Our target was the KH-like domain of the GTPase Der from Chlorobium luteolum: RKISTSALNRFLEEALAANHPSTRTGKELKIKYMTQIEAPWPVFAFFCNNPELVQTNFRKFLENKLREKFSLEGVTISLRFMQK

The starting binder was this 119-residue nanobody: EVQLVESGGGLVQAGGSLRLFCAASGFTFSGYAMAWLRQAPGKRREWVALIFSDGDTYYAKSVKDRFTISRDNAKNTVSLQMNSLKPEDTAIYFCAKYDEDGNINGGSWGQGTQVTVSS

The predicted pose of the binder on its target:
Amino acid sequence: RKISTSALNRFLEEALAANHPSTRTGKELKIKYMTQIEAPWPVFAFFCNNPELVQTNFRKFLENKLREKFSLEGVTISLRFMQK
Amino acid sequence: EVQLVESGGGLVQAGGSLRLFCAASGFTFSGYAMAWLRQAPGKRREWVALIFSDGDTYYAKSVKDRFTISRDNAKNTVSLQMNSLKPEDTAIYFCAKYDEDGNINGGSWGQGTQVTVSS
């Protein structure tokens, strides 16, 4: 099943409002938008200014919220952070 | 207009290798993820492999460790190296372009190239 880009980006806005990402250096991490890549398992691409600034705890936060919002508990999913 | 032209298919014995090529034109190739799909007789078209614009790859479980997808952004080509071929890999193989929403939609793949693997 593919989640629409509009639904994913509403989720992203809510997730970022709930937990603003921090970085080790104080440099700003901006996650601009996301989409689900059509594949046999859920692959989510997040497009951001500096993907190398994404910390493990923030990645886990996004993964958990995705699973909760879209009923993906126990489903193998992939998160990718890509520069845009 | 978007054009994708597949080549490199043929008849091969089980255990053999083939390399497929896809020539792309009509869009900014380096900006899009690309995929290989395949369709065997009597079956749905299935996803085989994906390559992102930055070169990262994902594979279907059935082909992982046997197939390698690659891209050359300078030549606007996608390739699929297929090793250890099995009769169940017999299919028409299609090169496809993802849109900005991550969909493979109608009209963004080529006519395909036939791969036949004999036992």
């Amino acid at each position: 099943r593919k989640i629409s880009t509009s639904a994913l980006n509403r989720f992203l806005e809510e997730a970022l409002a709930a937990n603003h990402p921090s970085t080790r250096t104080g440099k700003e991490l901006k996650i601009k938008y996301m989409t689900q890549i059509e594949a046999p398992w859920p692959v989510f691409a997040f497009f951001c200014n500096n993907p190398e600034l994404v910390q493990t705890n923030f990645r886990k936060f996004l993964e958990n919220k995705l699973r909760e919002k879209f009923s993906l508990e126990g489903v193998t999913i992939s998160l990718r952070f890509m520069q845009k | 207009e978007v054009q994708l032209v597949e080549s490199g298919g043929g008849l091969v014995q089980a255990g053999g290798s083939l390399r497929l090529f896809c020539a792309a034109s009509g869009f900014t190739f380096s900006g899009y993820a690309m995929a290989w799909l395949r369709q065997a007789p009597g079956k749905r078209r299935e996803w085989v492999a994906l390559i992102f614009s930055d070169g990262d790859t994902y594979y279907a479980k059935s082909v992982k460790d046997r197939f390698t997808i690659s891209r050359d952004n300078a030549k606007n080509t996608v390739s699929l190296q297929m090793n250890s071929l099995k009769p169940e890999d017999t299919a028409i193989y299609f090169c496809a372009k993802y849109d900005e929403d991550g969909n493979i939609n109608g009209g963004s793949w080529g006519q395909g190239t036939q791969v036949t693997v004999s036992s």

Let's begin with the site, numbering each chain sequentially rather than by an antibody scheme. The binder's CDR2 lay across target strands bearing Ile37, Val43, Ser78, Arg80 and Met82. Its framework Trp47 rested on the target loop of Ala39, Pro40 and Trp41, while CDR3 hydrogen-bonded to the target's Lys2, Thr35 and Glu38. All the structures and binding outcomes here were computed, and none was measured.

## Variant 1: Phe52 to Val

With binder Phe52 changed to Val, predicted recognition of the target was poorer. This CDR2 ring had touched the target's Ile37, Arg80 and Met82. The variant could not be placed reliably, but valine was probably too short to span that patch. The starting design remained the current lead.

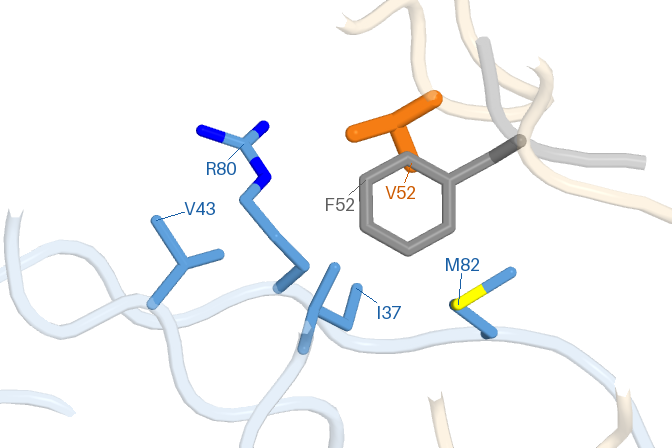
Phe52 to Val beside target Ile37, Val43, Arg80 and Met82, with the old side chain gray, the new one orange and target residues blue. Only one of the repeated predictions is pictured each time, with dashes for its possible hydrogen bonds; a bond that most other predictions lack is treated as absent in the text.

## Variant 2: Phe52 to Glu

Carrying Phe52 to Glu, the binder formed a weaker predicted interaction than the current lead. You might expect glutamate to pair with target Arg80, but no dependable binding arrangement emerged. Together with valine, this suggested that the patch preferred a broad, nonpolar surface.

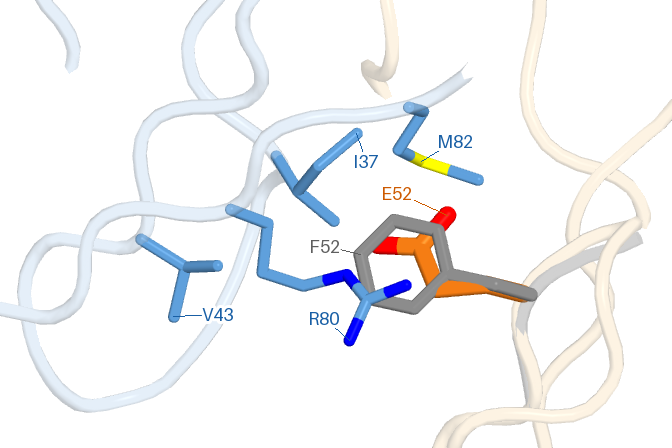
Phe52 to Glu, overlaid on the earlier pose, with target Ile37, Val43, Arg80 and Met82.

## Variant 3: Positions 52, 54 and 104

Relative to the current lead, Phe52 to Asp, Asp54 to Ile and Ile104 to Tyr together weakened the modelled interaction. Binder Asp54 had formed a salt bridge with target Arg80, and the backbone of binder Ile104 had bonded to target Glu38. The new contacts were uncertain. Losing the Phe52 ring again was a plausible cause, though the edits could not be separated.

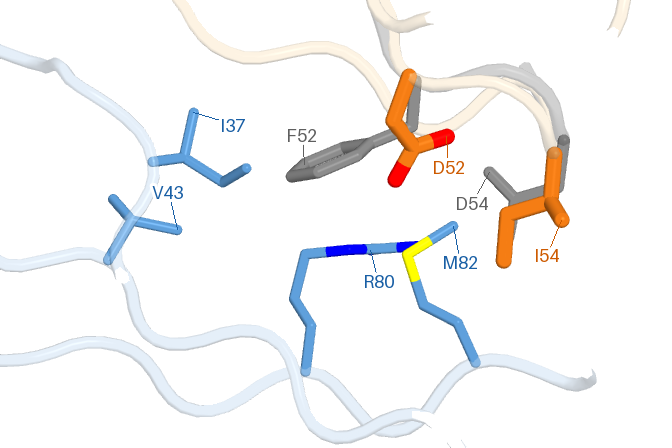
Phe52 to Asp and Asp54 to Ile, overlaid on the earlier pose, with target Ile37, Val43, Arg80 and Met82.

## Variant 4: Positions 31, 58 and 104

As for Gly31 to Asp, Tyr58 to Phe and Ile104 to Leu, the binder ended up with far better predicted binding. In CDR1, Asp31 only grazed target Lys84, where glycine had made no lasting contact. In CDR2, Phe58 shed a hydroxyl but kept its ring against target Trp41, Val43, Ser78 and Arg80. In CDR3, Leu104 retained the backbone hydrogen bond to target Glu38 and now also nestled against that residue. Binder Asp101 lost its backbone bond to target Thr35.

A less polar ring and a better-fitting branched side chain may both have helped, but no single edit could take the credit. All three went into the current lead.

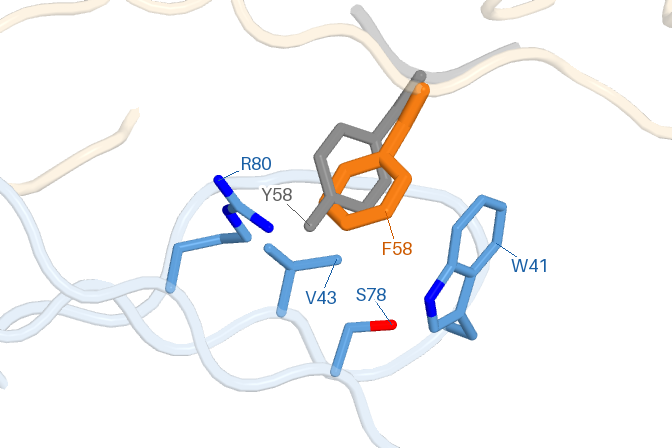
Tyr58 to Phe among target Trp41, Val43, Ser78 and Arg80.

## Variant 5: Asp54 to Thr

The binder was next modified through Asp54 to Thr, and its predicted affinity held about steady. In this lead's model, Asp54 simply leaned on target Met82, and the similarly sized threonine did likewise. Binder Asp101 regained its bond to target Thr35, with no clear net benefit, and Asp54 stayed.

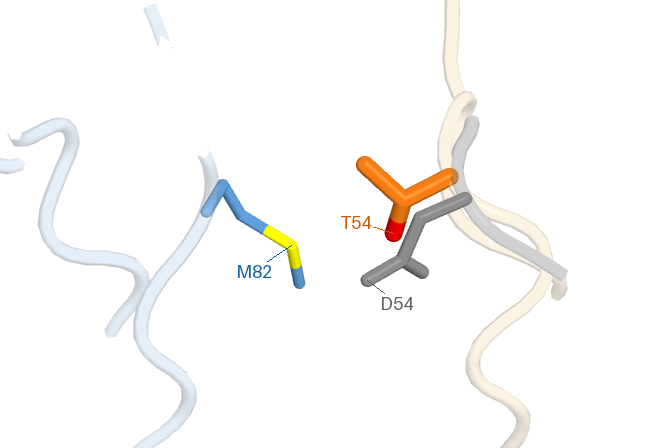
Asp54 to Thr next to target Met82.

## Variant 6: Asp56 to Phe

The Asp56 to Phe variant was predicted to engage the target more strongly than the current lead did. This CDR2 aspartate had both touched target Arg80 and formed a salt bridge with it. Phenylalanine gave up the charge pairing and kept the packing. Arginine's flat guanidinium group can interact favorably with an aromatic face, which may have repaid the loss. Phe56 was carried forward.

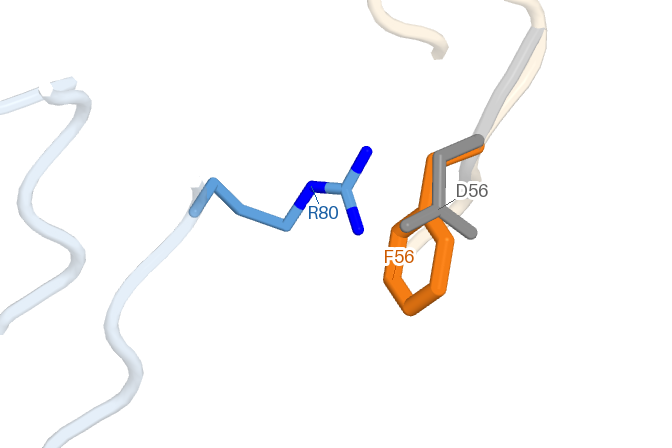
Asp56 to Phe beside target Arg80.

## Variant 7: Asp54 to Gly

In the Asp54 to Gly variant, computed recognition of the target was poorer. In the lead with Phe56, Asp54 had formed a salt bridge with target Arg80 as well as touching Met82. Glycine, lacking a side chain, did neither. A new contact between binder Phe52 and target Val43 apparently did not compensate, so Asp54 was kept.

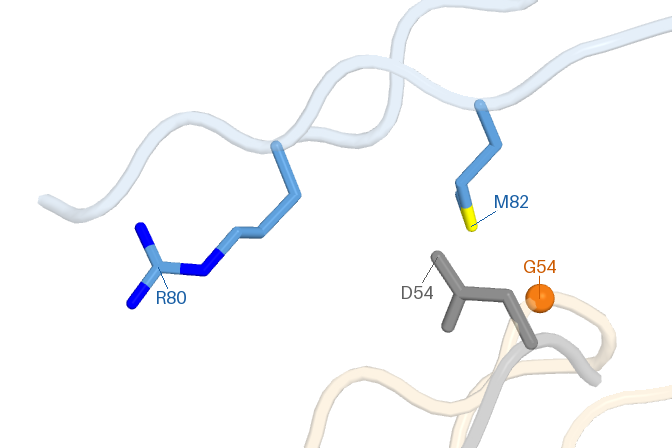
Asp54 to Gly near target Arg80 and Met82.

## Variant 8: Positions 58, 59 and 98

Carrying Phe58 to Asn, Tyr59 to Met and Tyr98 to Leu, the binder had a far weaker predicted interaction than the current lead. Its Phe58 had covered the patch around target Trp41 and Val43, whereas its Tyr59 had only brushed Trp41. In CDR3, Tyr98 had lain against target Ile37 and Glu38, hydrogen-bonding to the latter's backbone. The variant had no trustworthy placement, perhaps because two well-engaged rings went at once.

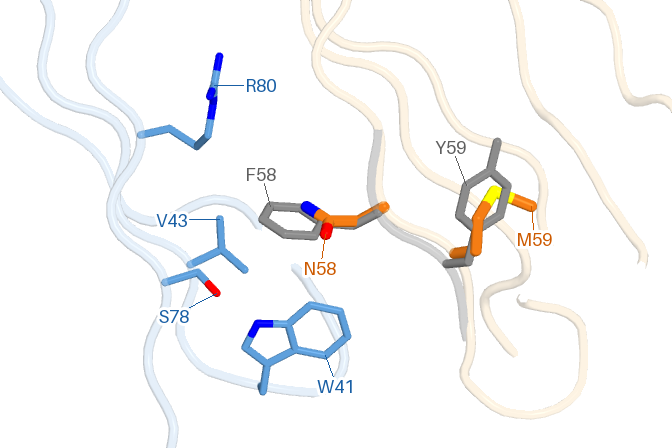
Phe58 to Asn and Tyr59 to Met, overlaid on the earlier pose, with target Trp41, Val43, Ser78 and Arg80.

## Variant 9: Thr57 to Ala

Relative to the current lead, Thr57 to Ala made the predicted interaction stronger. Neither residue at this CDR2 position made persistent contact with the target, and binder Leu50 actually lost its contact with target Ile37. The contacts therefore did not explain the gain. Ala57 joined the current lead.

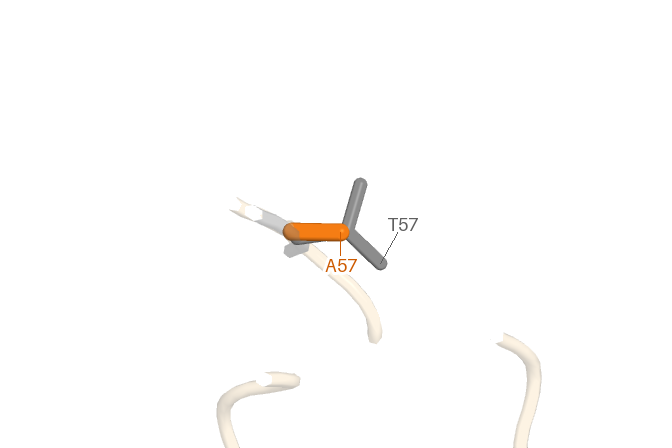
Thr57 to Ala, with no target residue close enough to be drawn.

## Variant 10: Asp54 to Phe

As for Asp54 to Phe, the binder ended up binding far worse in the prediction. The ring still reached target Met82, but the salt bridge to target Arg80 was gone. Since uncharged threonine had been tolerated in an earlier lead, bulk may have mattered alongside the lost charge. The edit was dropped.

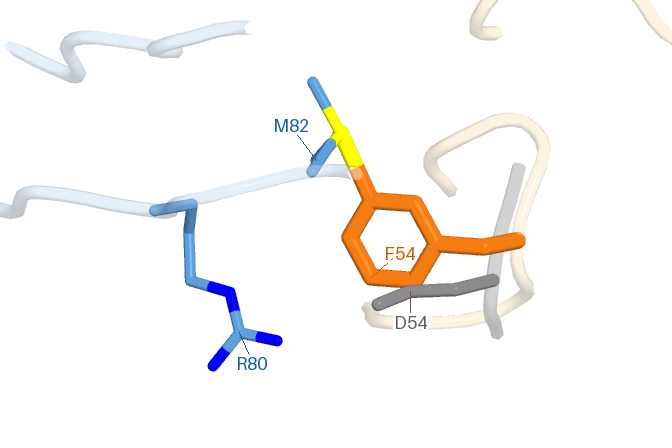
Asp54 to Phe beside target Arg80 and Met82.

## Variant 11: Phe56 to Asn

When the binder was modified through Phe56 to Asn, its expected affinity fell sharply. Where the ring had rested against target Arg80, asparagine scarcely reached it. This small, neutral side chain offered neither an aromatic face nor the original aspartate's charge, which probably left it little hold on the arginine.

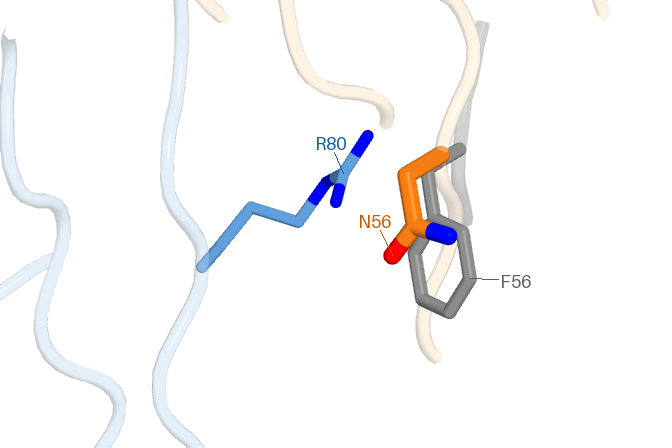
Phe56 to Asn near target Arg80.

## Variant 12: Positions 98, 100 and 104

The variant combining Tyr98 to Glu, Glu100 to Ser and Leu104 to Ile was predicted to engage the target far less strongly than the current lead did. Binder Tyr98 and Leu104 had both pressed against target Glu38, while binder Glu100 had only skimmed target Thr35. No reliable complex emerged. Putting an acid at position 98 may have repelled Glu38, although that edit was not isolated.

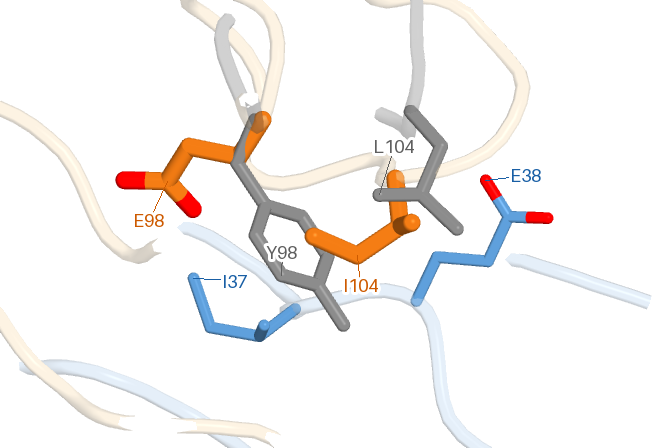
Tyr98 to Glu and Leu104 to Ile, overlaid on the earlier pose, with target Ile37 and Glu38.

## Variant 13: Phe56 to Leu

In the Phe56 to Leu variant, predicted recognition was far poorer than in the current lead. Leucine still touched target Arg80, so simply having a nonpolar contact was not enough. Taken with aspartate and asparagine, this pointed to the flat aromatic ring as the useful feature.

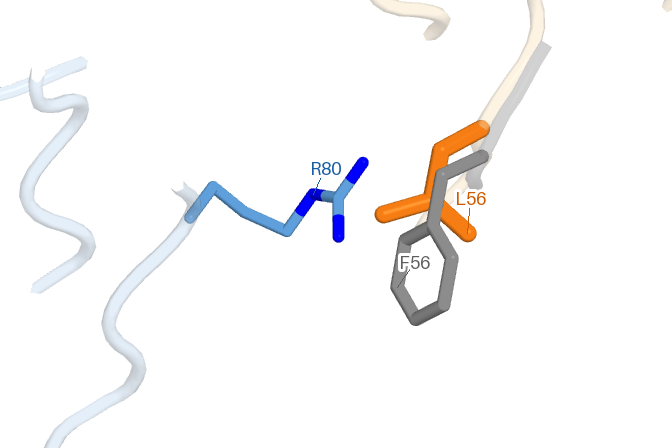
Phe56 to Leu beside target Arg80.

## Variant 14: Leu104 to Asn

Carrying Leu104 to Asn, the binder formed a much weaker modelled interaction than the current lead. Leucine had supplied packing and a backbone hydrogen bond to target Glu38, and the variant's position on the target was unresolved. Asparagine could in principle make the same backbone bond, so the loss of nonpolar surface seemed the likelier cause.

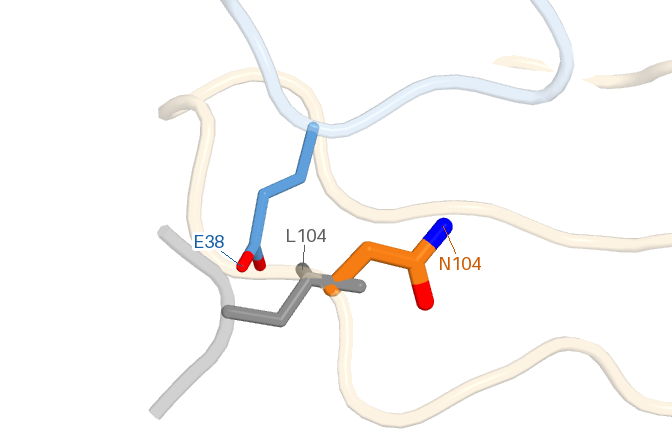
Leu104 to Asn next to target Glu38.

## Variant 15: Tyr98 to Asn

Relative to the current lead, Tyr98 to Asn made the computed interaction far weaker. The new contacts could not be assigned with confidence. Asparagine was probably too short to cover target Ile37 and reach the Glu38 backbone as tyrosine had. Here a single edit supported what the combined edits had only suggested about Tyr98.

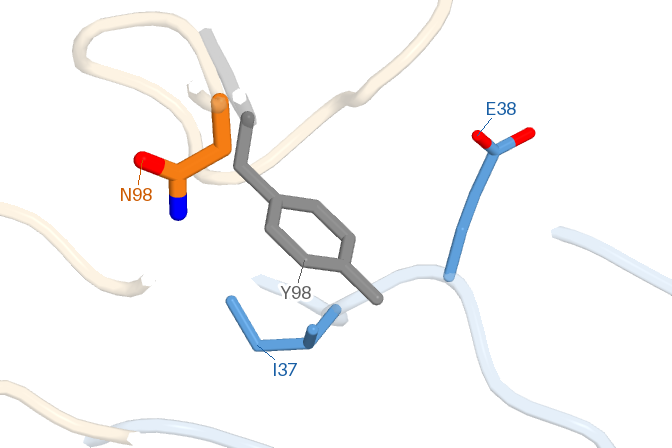
Tyr98 to Asn beside target Ile37 and Glu38.

## Variant 16: Positions 56, 98 and 101

With Phe56 to Asp, Tyr98 to Glu and Asp101 to Asn, the binder ended up with far worse predicted binding. The rings facing target Arg80 and Glu38 were both removed. So was binder Asp101, which had hydrogen-bonded to target Thr5 and made a backbone bond with target Lys2. No convincing pose remained. The missing rings could have accounted for that, leaving the effect of Asn101 unknown.

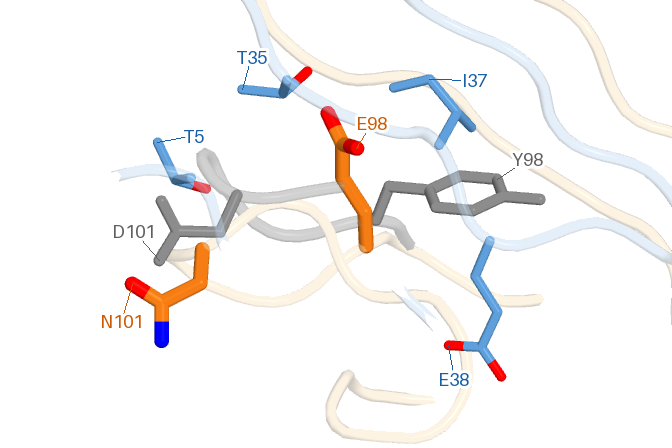
Asp101 to Asn and Tyr98 to Glu, overlaid on the earlier pose, with target Thr5, Thr35, Ile37 and Glu38.

## Variant 17: Gly102 to Phe

The binder was modified through Gly102 to Phe, and its predicted affinity fell steeply. This CDR3 position kept its backbone-to-backbone hydrogen bond with target Glu38, and the ring added contacts with target Thr35, Ile37 and Phe47. However, binder Asp54 lost touch with target Met82, and binder Asp101 lost its bond to target Thr5. The extra bulk may have shifted the binder at the expense of the wider interface, and Gly102 stayed.

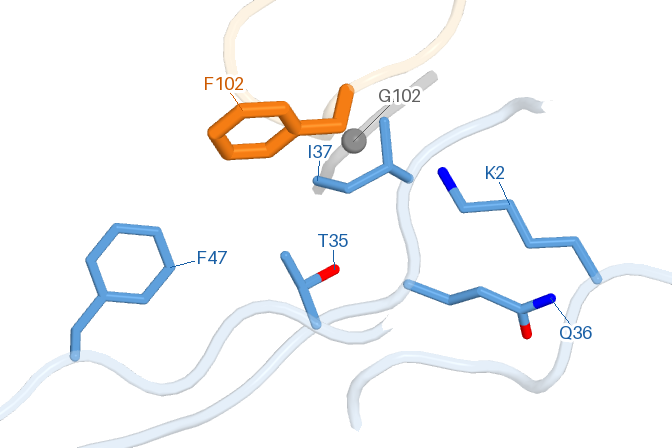
Gly102 to Phe among target Lys2, Thr35, Gln36, Ile37 and Phe47.

## What the predictions favored

The best design overall was variant 9, which was predicted to bind far better than the start. It carried Gly31 to Asp, Asp56 to Phe, Thr57 to Ala, Tyr58 to Phe and Ile104 to Leu.

Here is its sequence: EVQLVESGGGLVQAGGSLRLFCAASGFTFSDYAMAWLRQAPGKRREWVALIFSDGFAFYAKSVKDRFTISRDNAKNTVSLQMNSLKPEDTAIYFCAKYDEDGNLNGGSWGQGTQVTVSS

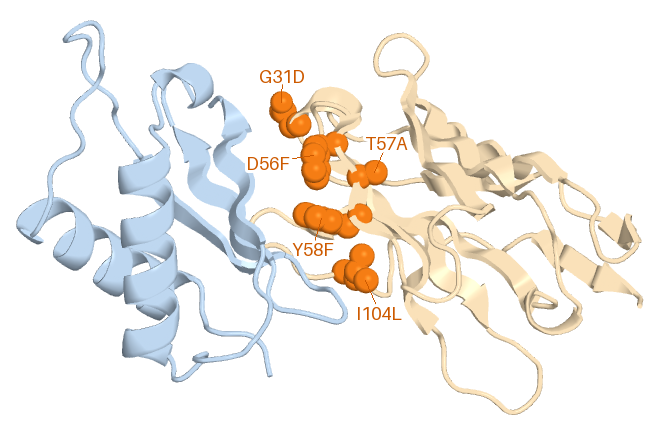
The whole final complex, with the target pale blue, the binder pale orange and the side chains that differ from the start as orange spheres.

So what did this target want? The predictions favored aromatic rings around its Arg80 and the neighboring nonpolar surface. Single edits supported binder Phe52 and Phe56, while the case for Phe58 rested on combined edits. At binder position 54, a compact polar side chain suited the site, with aspartate able to form a salt bridge. Alanine was preferred to threonine at 57, for reasons the contacts did not reveal.

Around target Ile37 and Glu38, the predictions favored a binder with Tyr98 for packing and hydrogen bonding, a nonpolar Leu104 and a small Gly102. Binder Trp47, Asp101 and Asn103 also made contacts, but none was edited alone.

The changes to avoid, on these predictions, were trading the binder's rings at 52, 56 or 98 for aliphatic or small polar residues, removing the side chain at 54, making 104 polar, and putting a bulky ring at 54 or 102, even when it added contacts.